# Gripping a VapC toxin: oily patches among charges

How does a small protein hold a surface that is greasy in one spot and charged in the next? That is the problem posed by this target, a type II toxin-antitoxin system VapC family toxin from a Gemmatimonadota bacterium (the sequence may be one domain of it). The site mixes methionine, isoleucine and alanine with arginines, acids and a glutamine, so a binder must bury oily groups without stranding a charge.

The binder is a nanobody, which reaches its target mainly through three loops, CDR1 to CDR3. Every structure here is a computer prediction, and so is every verdict on binding; nothing has been measured. Each trial changes the parent sequence, meaning the best design so far, and its replacements are kept only if predicted binding improves.

Target sequence: MNMVIDTSAIIASVMRGPERDALAEAASGHVLIAPGFVRWEVCQALSVMIRQKGIDVVEARRGMEILDNIPLRYVDVDMEQVLSIASRMKGVAADAFLLETAVRYNAPLLTLDRSLGRAAESLGIDVVRMGNQGG

Starting binder sequence: QVQLAESGGGLVQPGGSLRLSCSASGGIDDFMSVGWYRQAPGKQRELVASILLLGGGRTNYADSVKGRFTISRDNVEKRVYLEMNNLKPEDTAVYYCNAVLASREYWGQGTQVTVSS

A model of the two together, with the target as the first chain:
């Protein structure tokens, strides 16, 4: 069965040990998929964290290496459907890529982003939460 | 659309303390990282402190504020704080909250901190 994973869940997995174990448990029995844009989003988020001095470039490079070793299938999106979803939804345009992928593959969405999760639910997409359980 | 809001600025005497607060319209705890920046008149905006929310709460501080400022998160109130102690006139600036969510970087409108006798 397919499962869509977003940037927030990926970063939590590559940066935090406890979230990595929870990610592996939630994804068990599924094929992880994401639009190719997600790889760019991960890199962009890491670059801001470098600028904020939260991590250094060595750690960011390691995070990208960990991502590249996750068995994740990058899939194409239908750009016309992405724009259609974006026109109907409140939120950032990047969310529409993930929502389009989940709809097209009839797949649940794995995310730590509550706003994306709510948007997914409004489209009938099942959301698997890895939300912070006390900190 | 996510909006960040800062609060807690004000006028304080040298040696005093303030606590700045940053909140987001969907909750700050969804964000990957949060930073506090400041900008004094005629100067470039500079990083003051940051906290990596997805990295176990790892923090970083500018050398000029180490030991005096503390950045922290409160998951119950869904806020990120900047505790500023032993304030000096050179800490006078507009302080901005900056946060990263997925592919987006967000900024608040800023809160004024003035340290003056």
């Amino acid at each position: 069965m397919n499962m869509v994973i977003d940037t927030s869940a990926i970063i939590a997995s590559v940066m935090r040990g406890p979230e990595r174990d929870a990610l592996a448990e939630a994804a068990s029995g599924h094929v992880l998929i994401a639009p190719g844009f997600v790889r760019w989003e991960v890199c962009q988020a890491l670059s801001v964290m470098i600028r904020q001095k939260g991590i250094d470039v060595v750690e960011a490079r390691r995070g990208m290496e960990i991502l590249d070793n996750i068995p994740l299938r990058y899939v194409d999106v239908d750009m016309e459907q992405v724009l259609s979803i974006a026109s109907r939804m409140k939120g950032v345009a990047a969310d529409a890529f993930l929502l389009e992928t989940a709809v097209r593959y009839n797949a649940p969405l794995l995310t730590l982003d509550r706003s994306l999760g709510r948007a997914a639910e409004s489209l009938g997409i099942d959301v698997v939460r890895m939300g912070n359980q006390g900190g | 659309q996510v909006q960040l809001a800062e609060s807690g600025g004000g006028l304080v005497q040298p040696g005093g303390s303030l606590r700045l607060s940053c909140s987001a319209s969907g909750g700050i705890d969804d964000f990957m990282s949060v930073g506090w920046y400041r900008q004094a008149p005629g100067k470039q905006r500079e990083l003051v402190a940051s906290i990596l929310l997805l990295g176990g709460g790892r923090t970083n501080y500018a050398d000029s504020v180490k030991g005096r400022f503390t950045i922290s998160r409160d998951n119950v109130e869904k806020r990120v704080y900047l505790e500023m102690n032993n304030l000096k006139p050179e800490d006078t600036a507009v302080y901005y909250c900056n946060a990263v969510l997925a592919s987006r970087e967000y900024w608040g409108q800023g809160t004024q901190v003035t340290v003056s006798s």

Numbering simply counts along each chain, without an antibody scheme. In the starting model, the binder's D29 and D30 form salt bridges with the target's R114, L52 and L54 cover oily target residues, and E105 pairs with the target's R51.

## Around the target's M49 and Q52

What does S33R do to the interaction with the target? S33 sits in CDR1, where its small side chain hydrogen-bonds to the target's Q52. The replacement is long and positively charged. It is predicted to loosen the interaction badly, so the parent sequence stays as it is. The model can't place R33 reliably, so no contact explains the drop; arginine's bulk is a possible reason.

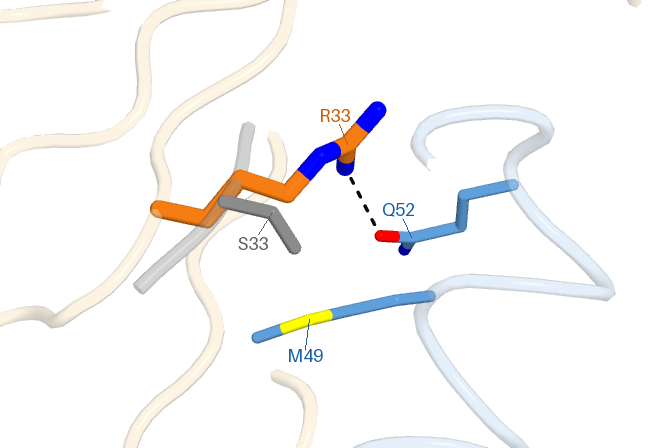
Close-up of S33R with the target's M49 and Q52; the old side chain is gray, the new one orange and the target's residues blue. The close-ups each come from a single predicted structure, whose polar contacts are dashed; a bond that most other predictions lack is treated as absent in the text.

With L52I, is binding to the target tightened or loosened? L52, in CDR2, rests against the target's M49, and the replacement is an equally oily side chain of a different shape. Tightened, by the look of it, and the predicted gain is large, so I52 joins the parent sequence. I52 now covers the target's M15, M49 and G54, while the binder's S33 also reaches M49. Isoleucine's shape probably suits this oily spot better.

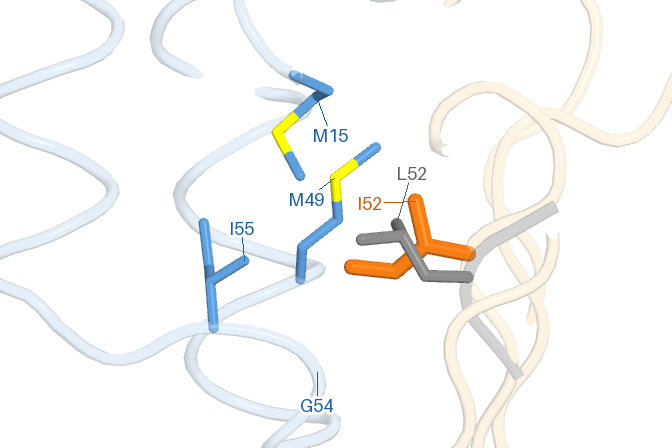
Close-up of L52I with the target's M15, M49, G54 and I55.

## The charged edge at the target's R114

Assuming a variant with D29Q, V34Q and G56V were built, would it beat the parent sequence at binding the target? In CDR1, D29 forms a salt bridge with the target's R114 and V34 grazes Q52. In CDR2, G56 only brushes the target's G17 and P18. Probably not; it is predicted to fall far short. Q29 merely skims the target's S115, and Q34 and V56 hold nothing steadily. Losing the negative charge opposite R114 may contribute, but the three replacements can't be separated.

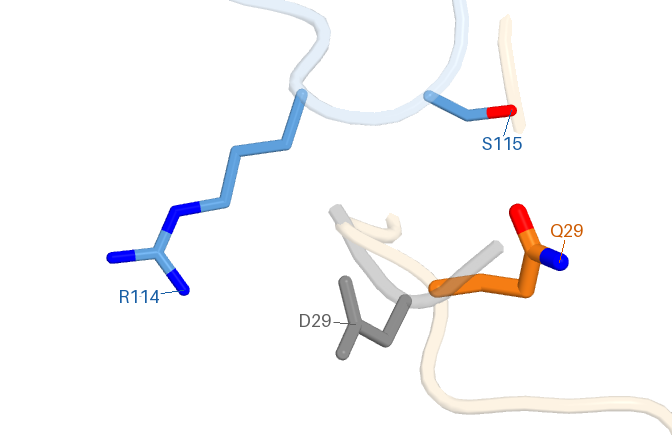
Close-up of D29Q with the target's R114 and S115.

Does a variant with D30Q, S33T and S50N bind the target better or worse than the parent sequence? D30 makes a salt bridge with the target's R114 and a hydrogen bond to its backbone, though it also lies near the acidic D113. S33 touches the target's M49 and Q52, and S50 hydrogen-bonds to the backbone of Q52 and lies against that residue. Worse; binding is predicted to drop. T33 keeps its contacts, N50 keeps only its hydrogen bond, and Q30 still leans on R114 but has no charge to pair with it. That lost charge is a plausible cause, though not an isolated one.

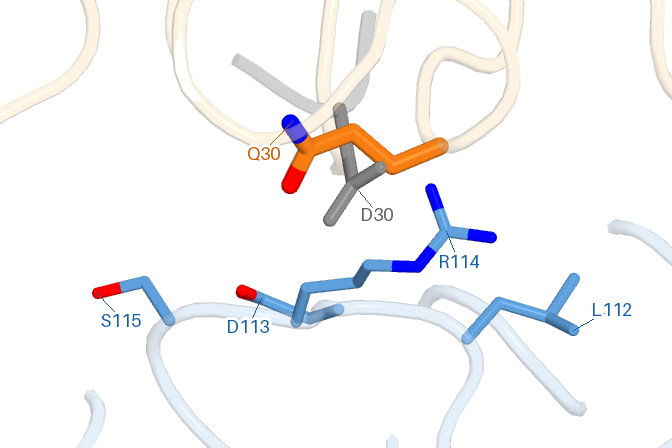
Close-up of D30Q with the target's L112, D113, R114 and S115.

What do V34T, R58Y and A99R, made together, do to the interaction with the target? V34 in CDR1 and A99 in CDR3 both skim the target's Q52, while R58 in CDR2 forms a salt bridge with E59. The trio is predicted to loosen the interaction severely. None of the new side chains has a trustworthy position in the model. Tyrosine can't replace arginine's charge opposite E59, which may matter, but the blame can't be divided.

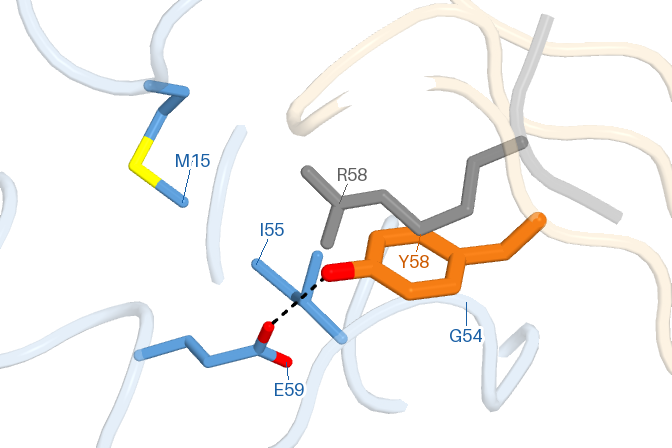
Close-up of R58Y with the target's M15, G54, I55 and E59.

With D29N, is binding to the target tightened or loosened? D29 makes a salt bridge with the target's R114, and asparagine is similar in size but uncharged. Loosened, by the look of it; the predicted drop is plain rather than drastic, and D29 stays. N29 finds no lasting partner on the target. The missing salt bridge is the likely reason.

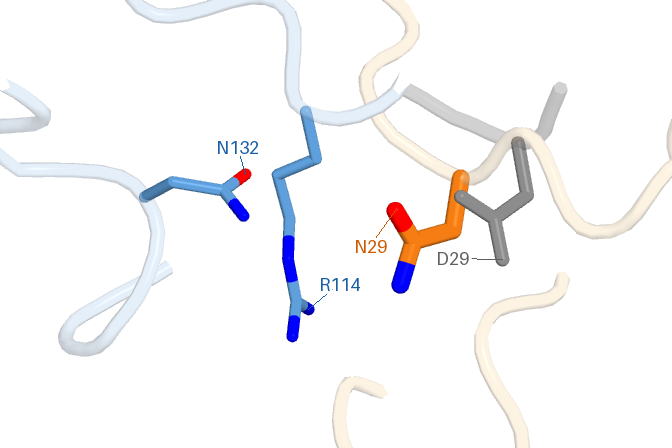
Close-up of D29N with the target's R114 and N132.

## From the target's S8 and I11 back to R114

Assuming the L54A variant were built, would it beat the parent sequence at binding the target? L54, in CDR2, lies against the target's S8 and I11, and alanine is much smaller. Probably not; the prediction has them about even, so L54 stays. A54 makes only light contact with residues including I11 and M15. Elsewhere, the binder's I28 gains contact with the target's R114, which may offset the lost oily surface.

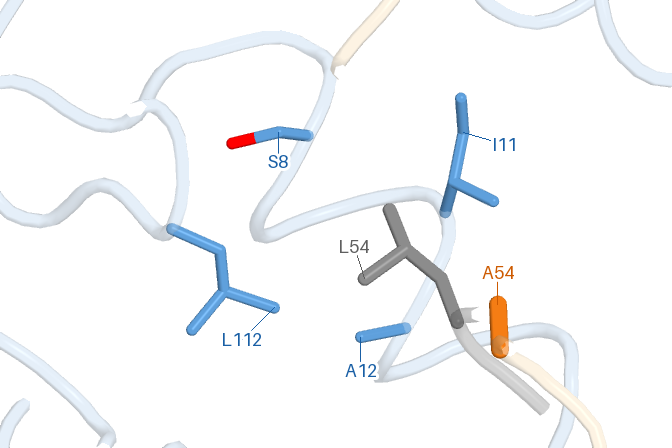
Close-up of L54A with the target's S8, I11, A12 and L112.

Does the I28W variant bind the target better or worse than the parent sequence? I28, in CDR1, lightly touches the target's V92 and S115, and tryptophan is far larger. Worse; predicted binding drops a long way. W28 settles against nothing on the target, the binder's D30 loses its salt bridge with R114, and S33 loses its contact with M49. The large ring system probably doesn't fit here.

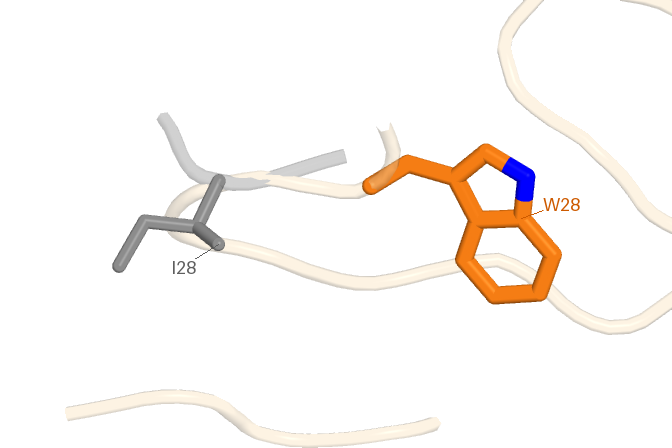
Close-up of I28W, with the old binder laid onto the new pose; no target residue is close enough to be drawn.

What do D29N, L54I and V100L do together to the interaction with the target? D29 holds the target's R114 by a salt bridge, L54 covers S8 and I11, and V100, in CDR3, sits against A45 and V48. The trio is predicted to tighten the interaction clearly, and all three join the parent sequence. L100 adds M49 to its contacts, I54 moves to the target's A12, and N29 just grazes R114. Leucine's larger oily surface may help, but the trial doesn't isolate it, and D29N fared worse alone.

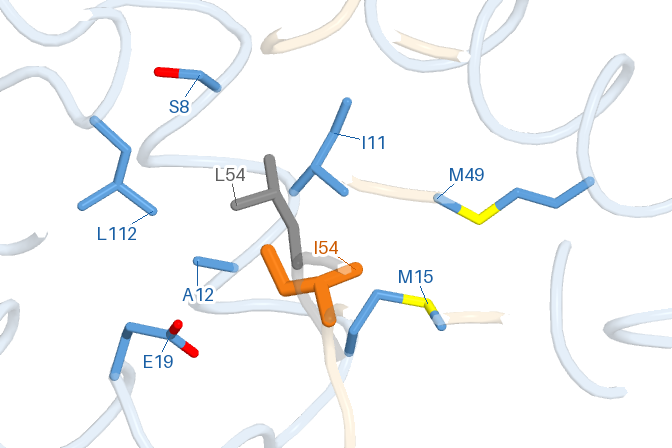
Close-up of L54I with the target's S8, I11, A12, M15, E19, M49 and L112.

With D30R, A102P and R104V, is binding to the target tightened or loosened? D30 pairs with the target's R114 but lies close to D113. In CDR3, A102 rests on D113, while R104 forms salt bridges with E41, D95 and D113 and covers V92. Loosened, by the look of it, and the predicted loss is large. R30 turns to the target's S115, P102 meets T7 and E41, and V104 holds nothing steadily. Valine can't replace arginine's charge among those acids, a likely part of a loss shared by three replacements.

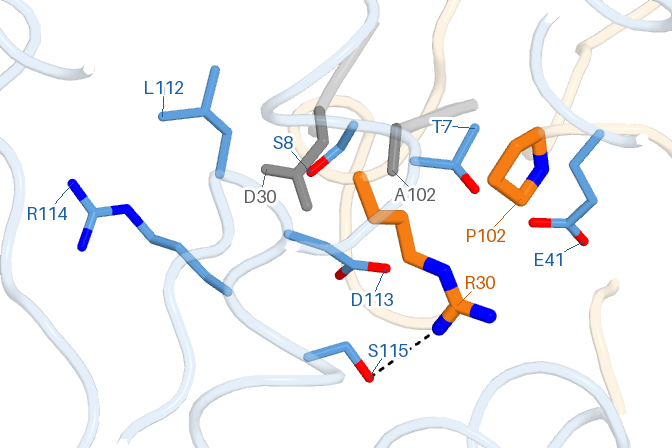
Close-up of D30R and A102P with the target's T7, S8, E41, L112, D113, R114 and S115.

## The target's M49 to G54 stretch and its neighbors

Assuming the I52Y variant were built, would it beat the parent sequence at binding the target? I52 lies against the target's M49 and G54, and tyrosine is larger, aromatic and more polar. Probably not; it is predicted to fall far short. Yet Y52 keeps both contacts and adds hydrogen bonds to Q52 and to the backbones of M49 and G54. Its own contacts therefore don't explain the loss. The added bulk may disturb its neighbors: the binder's S50 no longer rests against Q52.

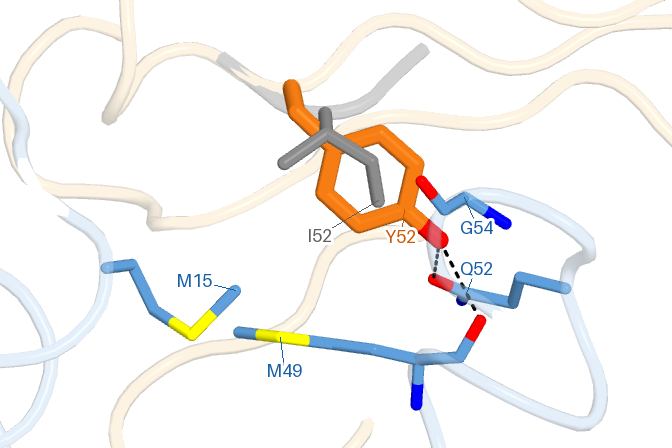
Close-up of I52Y with the target's M15, M49, Q52 and G54.

Does the D30S variant bind the target better or worse than the parent sequence? D30 has a salt bridge and a backbone hydrogen bond at the target's R114, with the like-charged D113 nearby. Better; binding is predicted to improve plainly, and S30 joins the parent sequence. S30 itself touches nothing steadily, but the binder's N29 now hydrogen-bonds to D113 and to the backbone of R114. Removing a negative charge near D113 may ease repulsion.

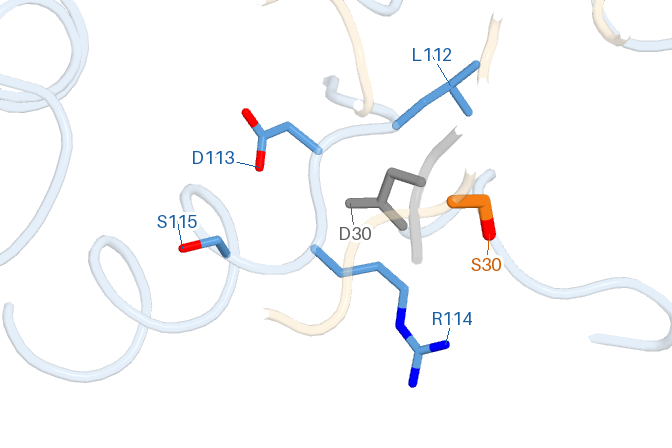
Close-up of D30S with the target's L112, D113, R114 and S115.

What do G35L, I52H and L100M do together to the interaction with the target? G35, in CDR1, skims the target's Q52; I52 covers M49 and G54; L100 covers A45, V48 and M49. The trio is predicted to loosen the interaction greatly. The binder shifts on the target, H52 gives up M49 for Q52, M100 keeps only V48, and I28 loses R114, S115 and R118. Histidine's polarity may suit M49 poorly, but no single replacement can be blamed.

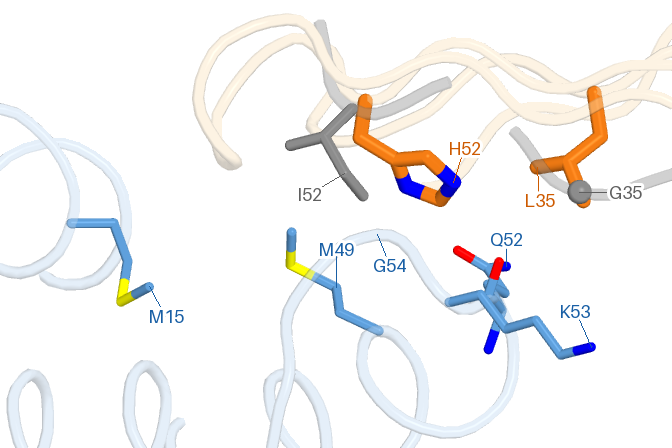
Close-up of I52H and G35L with the target's M15, M49, Q52, K53 and G54.

With I52E, S103N and R104I, is binding to the target tightened or loosened? I52 covers the target's M49 and G54, S103 in CDR3 sits against T7 and S8, and R104 pairs with E41 and D95. Loosened, by the look of it, with a large predicted loss. The model places none of the new side chains reliably. Putting a charge at an oily spot and removing one beside acids are both plausible causes, not separable here.

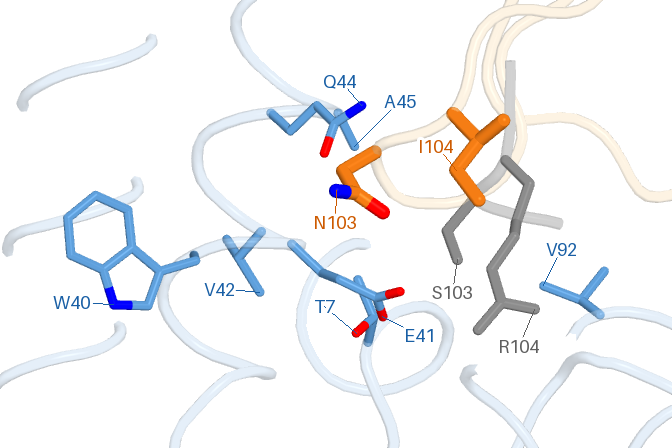
Close-up of S103N and R104I, with the variant laid onto the earlier design's pose and the target's T7, W40, E41, V42, Q44, A45 and V92.

## Close quarters at the target's Q52

Assuming the S50T variant were built, would it beat the parent sequence at binding the target? S50 hydrogen-bonds to the backbone of the target's Q52 and rests against that residue; threonine is slightly larger. Probably not; it is predicted to fall far short. T50 keeps both contacts, so they don't explain the result. The binder's I28, however, loses the target's R114, S115 and R118, perhaps because the extra bulk unsettles the fit.

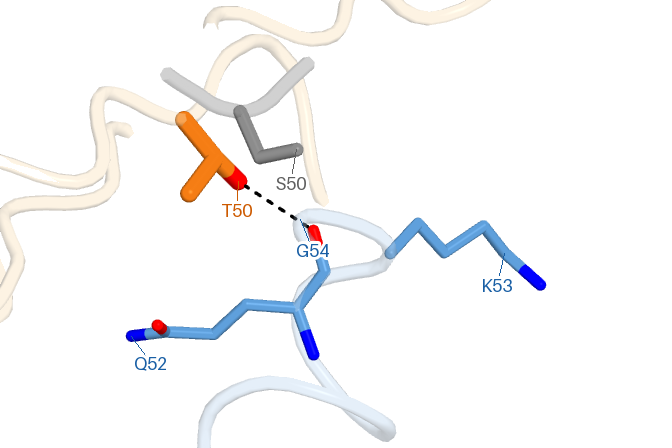
Close-up of S50T with the target's Q52, K53 and G54.

Does the V34L variant bind the target better or worse than the parent sequence? V34 only grazes the target's Q52, and leucine is one carbon larger. Worse; predicted binding drops sharply. L34 still only grazes Q52, while the binder's R104 loses its salt bridge with E41. Extra bulk may be the cause, though the contacts give only a partial explanation.

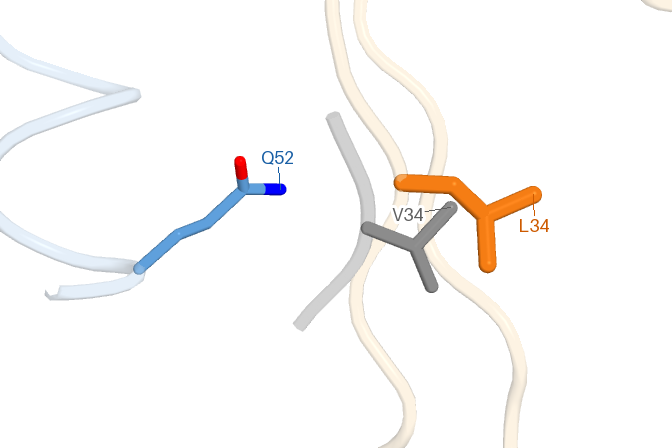
Close-up of V34L with the target's Q52.

What does N98D do to the interaction with the target? N98, in CDR3, hydrogen-bonds to the target's Q52 through both its backbone and its side chain, and aspartate adds a negative charge. Nothing notable; the interaction is predicted to hold at about the same level, and N98 stays. D98 keeps both bonds and gains a salt bridge with the target's R51. Since the binder's E105 already pairs with R51, the extra charge may add little.

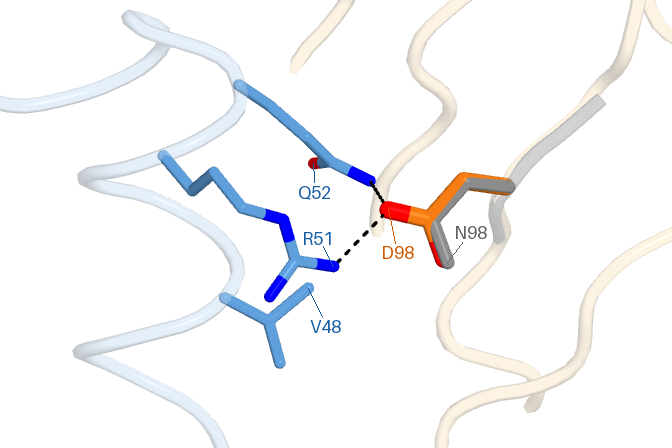
Close-up of N98D with the target's V48, R51 and Q52.

With S50K, is binding to the target tightened or loosened? S50 bonds to the backbone of the target's Q52 and lies against it; lysine is long and positively charged. Loosened, by the look of it, and the predicted loss is large. The binder shifts, K50 only skims Q52, and I28 again loses R114, S115 and R118. Lysine is probably too bulky for this spot.

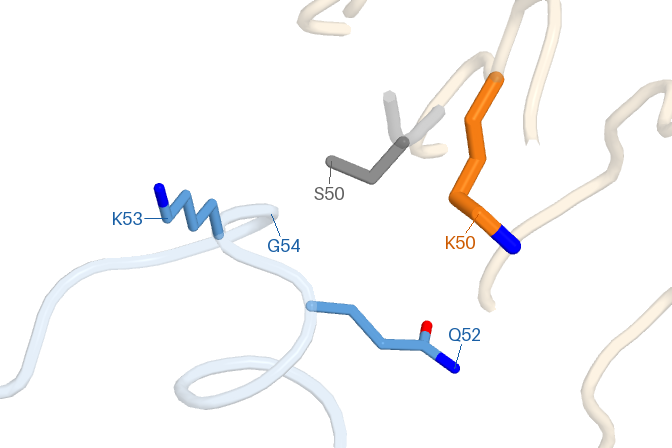
Close-up of S50K with the target's Q52, K53 and G54.

The best design overall is the one reached with D30S. It differs from the starting binder by D29N, D30S, L52I, L54I and V100L, and is predicted to bind far better.

Final binder sequence: QVQLAESGGGLVQPGGSLRLSCSASGGINSFMSVGWYRQAPGKQRELVASIILIGGGRTNYADSVKGRFTISRDNVEKRVYLEMNNLKPEDTAVYYCNALLASREYWGQGTQVTVSS

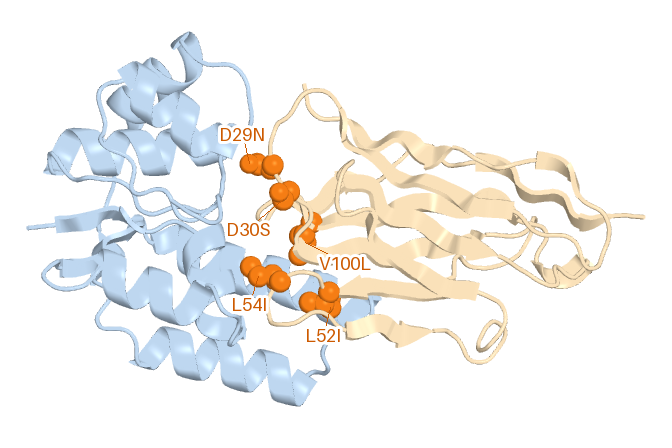
The whole final complex, with the target pale blue, the binder pale orange and the side chains that differ from the start shown as orange spheres.

## What this target wants from a binder

The predictions favor a compact oily side chain at binder position 52, against the target's M49 and G54. Isoleucine beat leucine there by a wide margin and tyrosine lost heavily, while histidine and glutamate appeared only in losing groups. Position 54 also faces oily surface but looks more forgiving: alanine roughly matched leucine, and isoleucine arrived in a winning group. At position 100, leucine came with that same group, so its own share is unknown.

Near the target's Q52, the predictions favor small side chains. Serine at 50 outdid threonine and lysine, serine at 33 outdid arginine, and valine at 34 outdid leucine. Position 98 accepts asparagine or aspartate about equally. At 28, isoleucine is preferred to tryptophan.

Charge needs more care. R104 sits among the target's acids, and both groups that replaced it with an oily residue lost badly. R58 opposite E59 looks worth keeping on similar, unisolated evidence, and E105 opposite R51 was never tested. Beside R114 and D113, the answer depends on context: D29N lost alone, yet it belongs to the design in which D30S then helped. The predictions advise against added bulk near Q52, charge at position 52, and judging a replacement by its new contacts alone.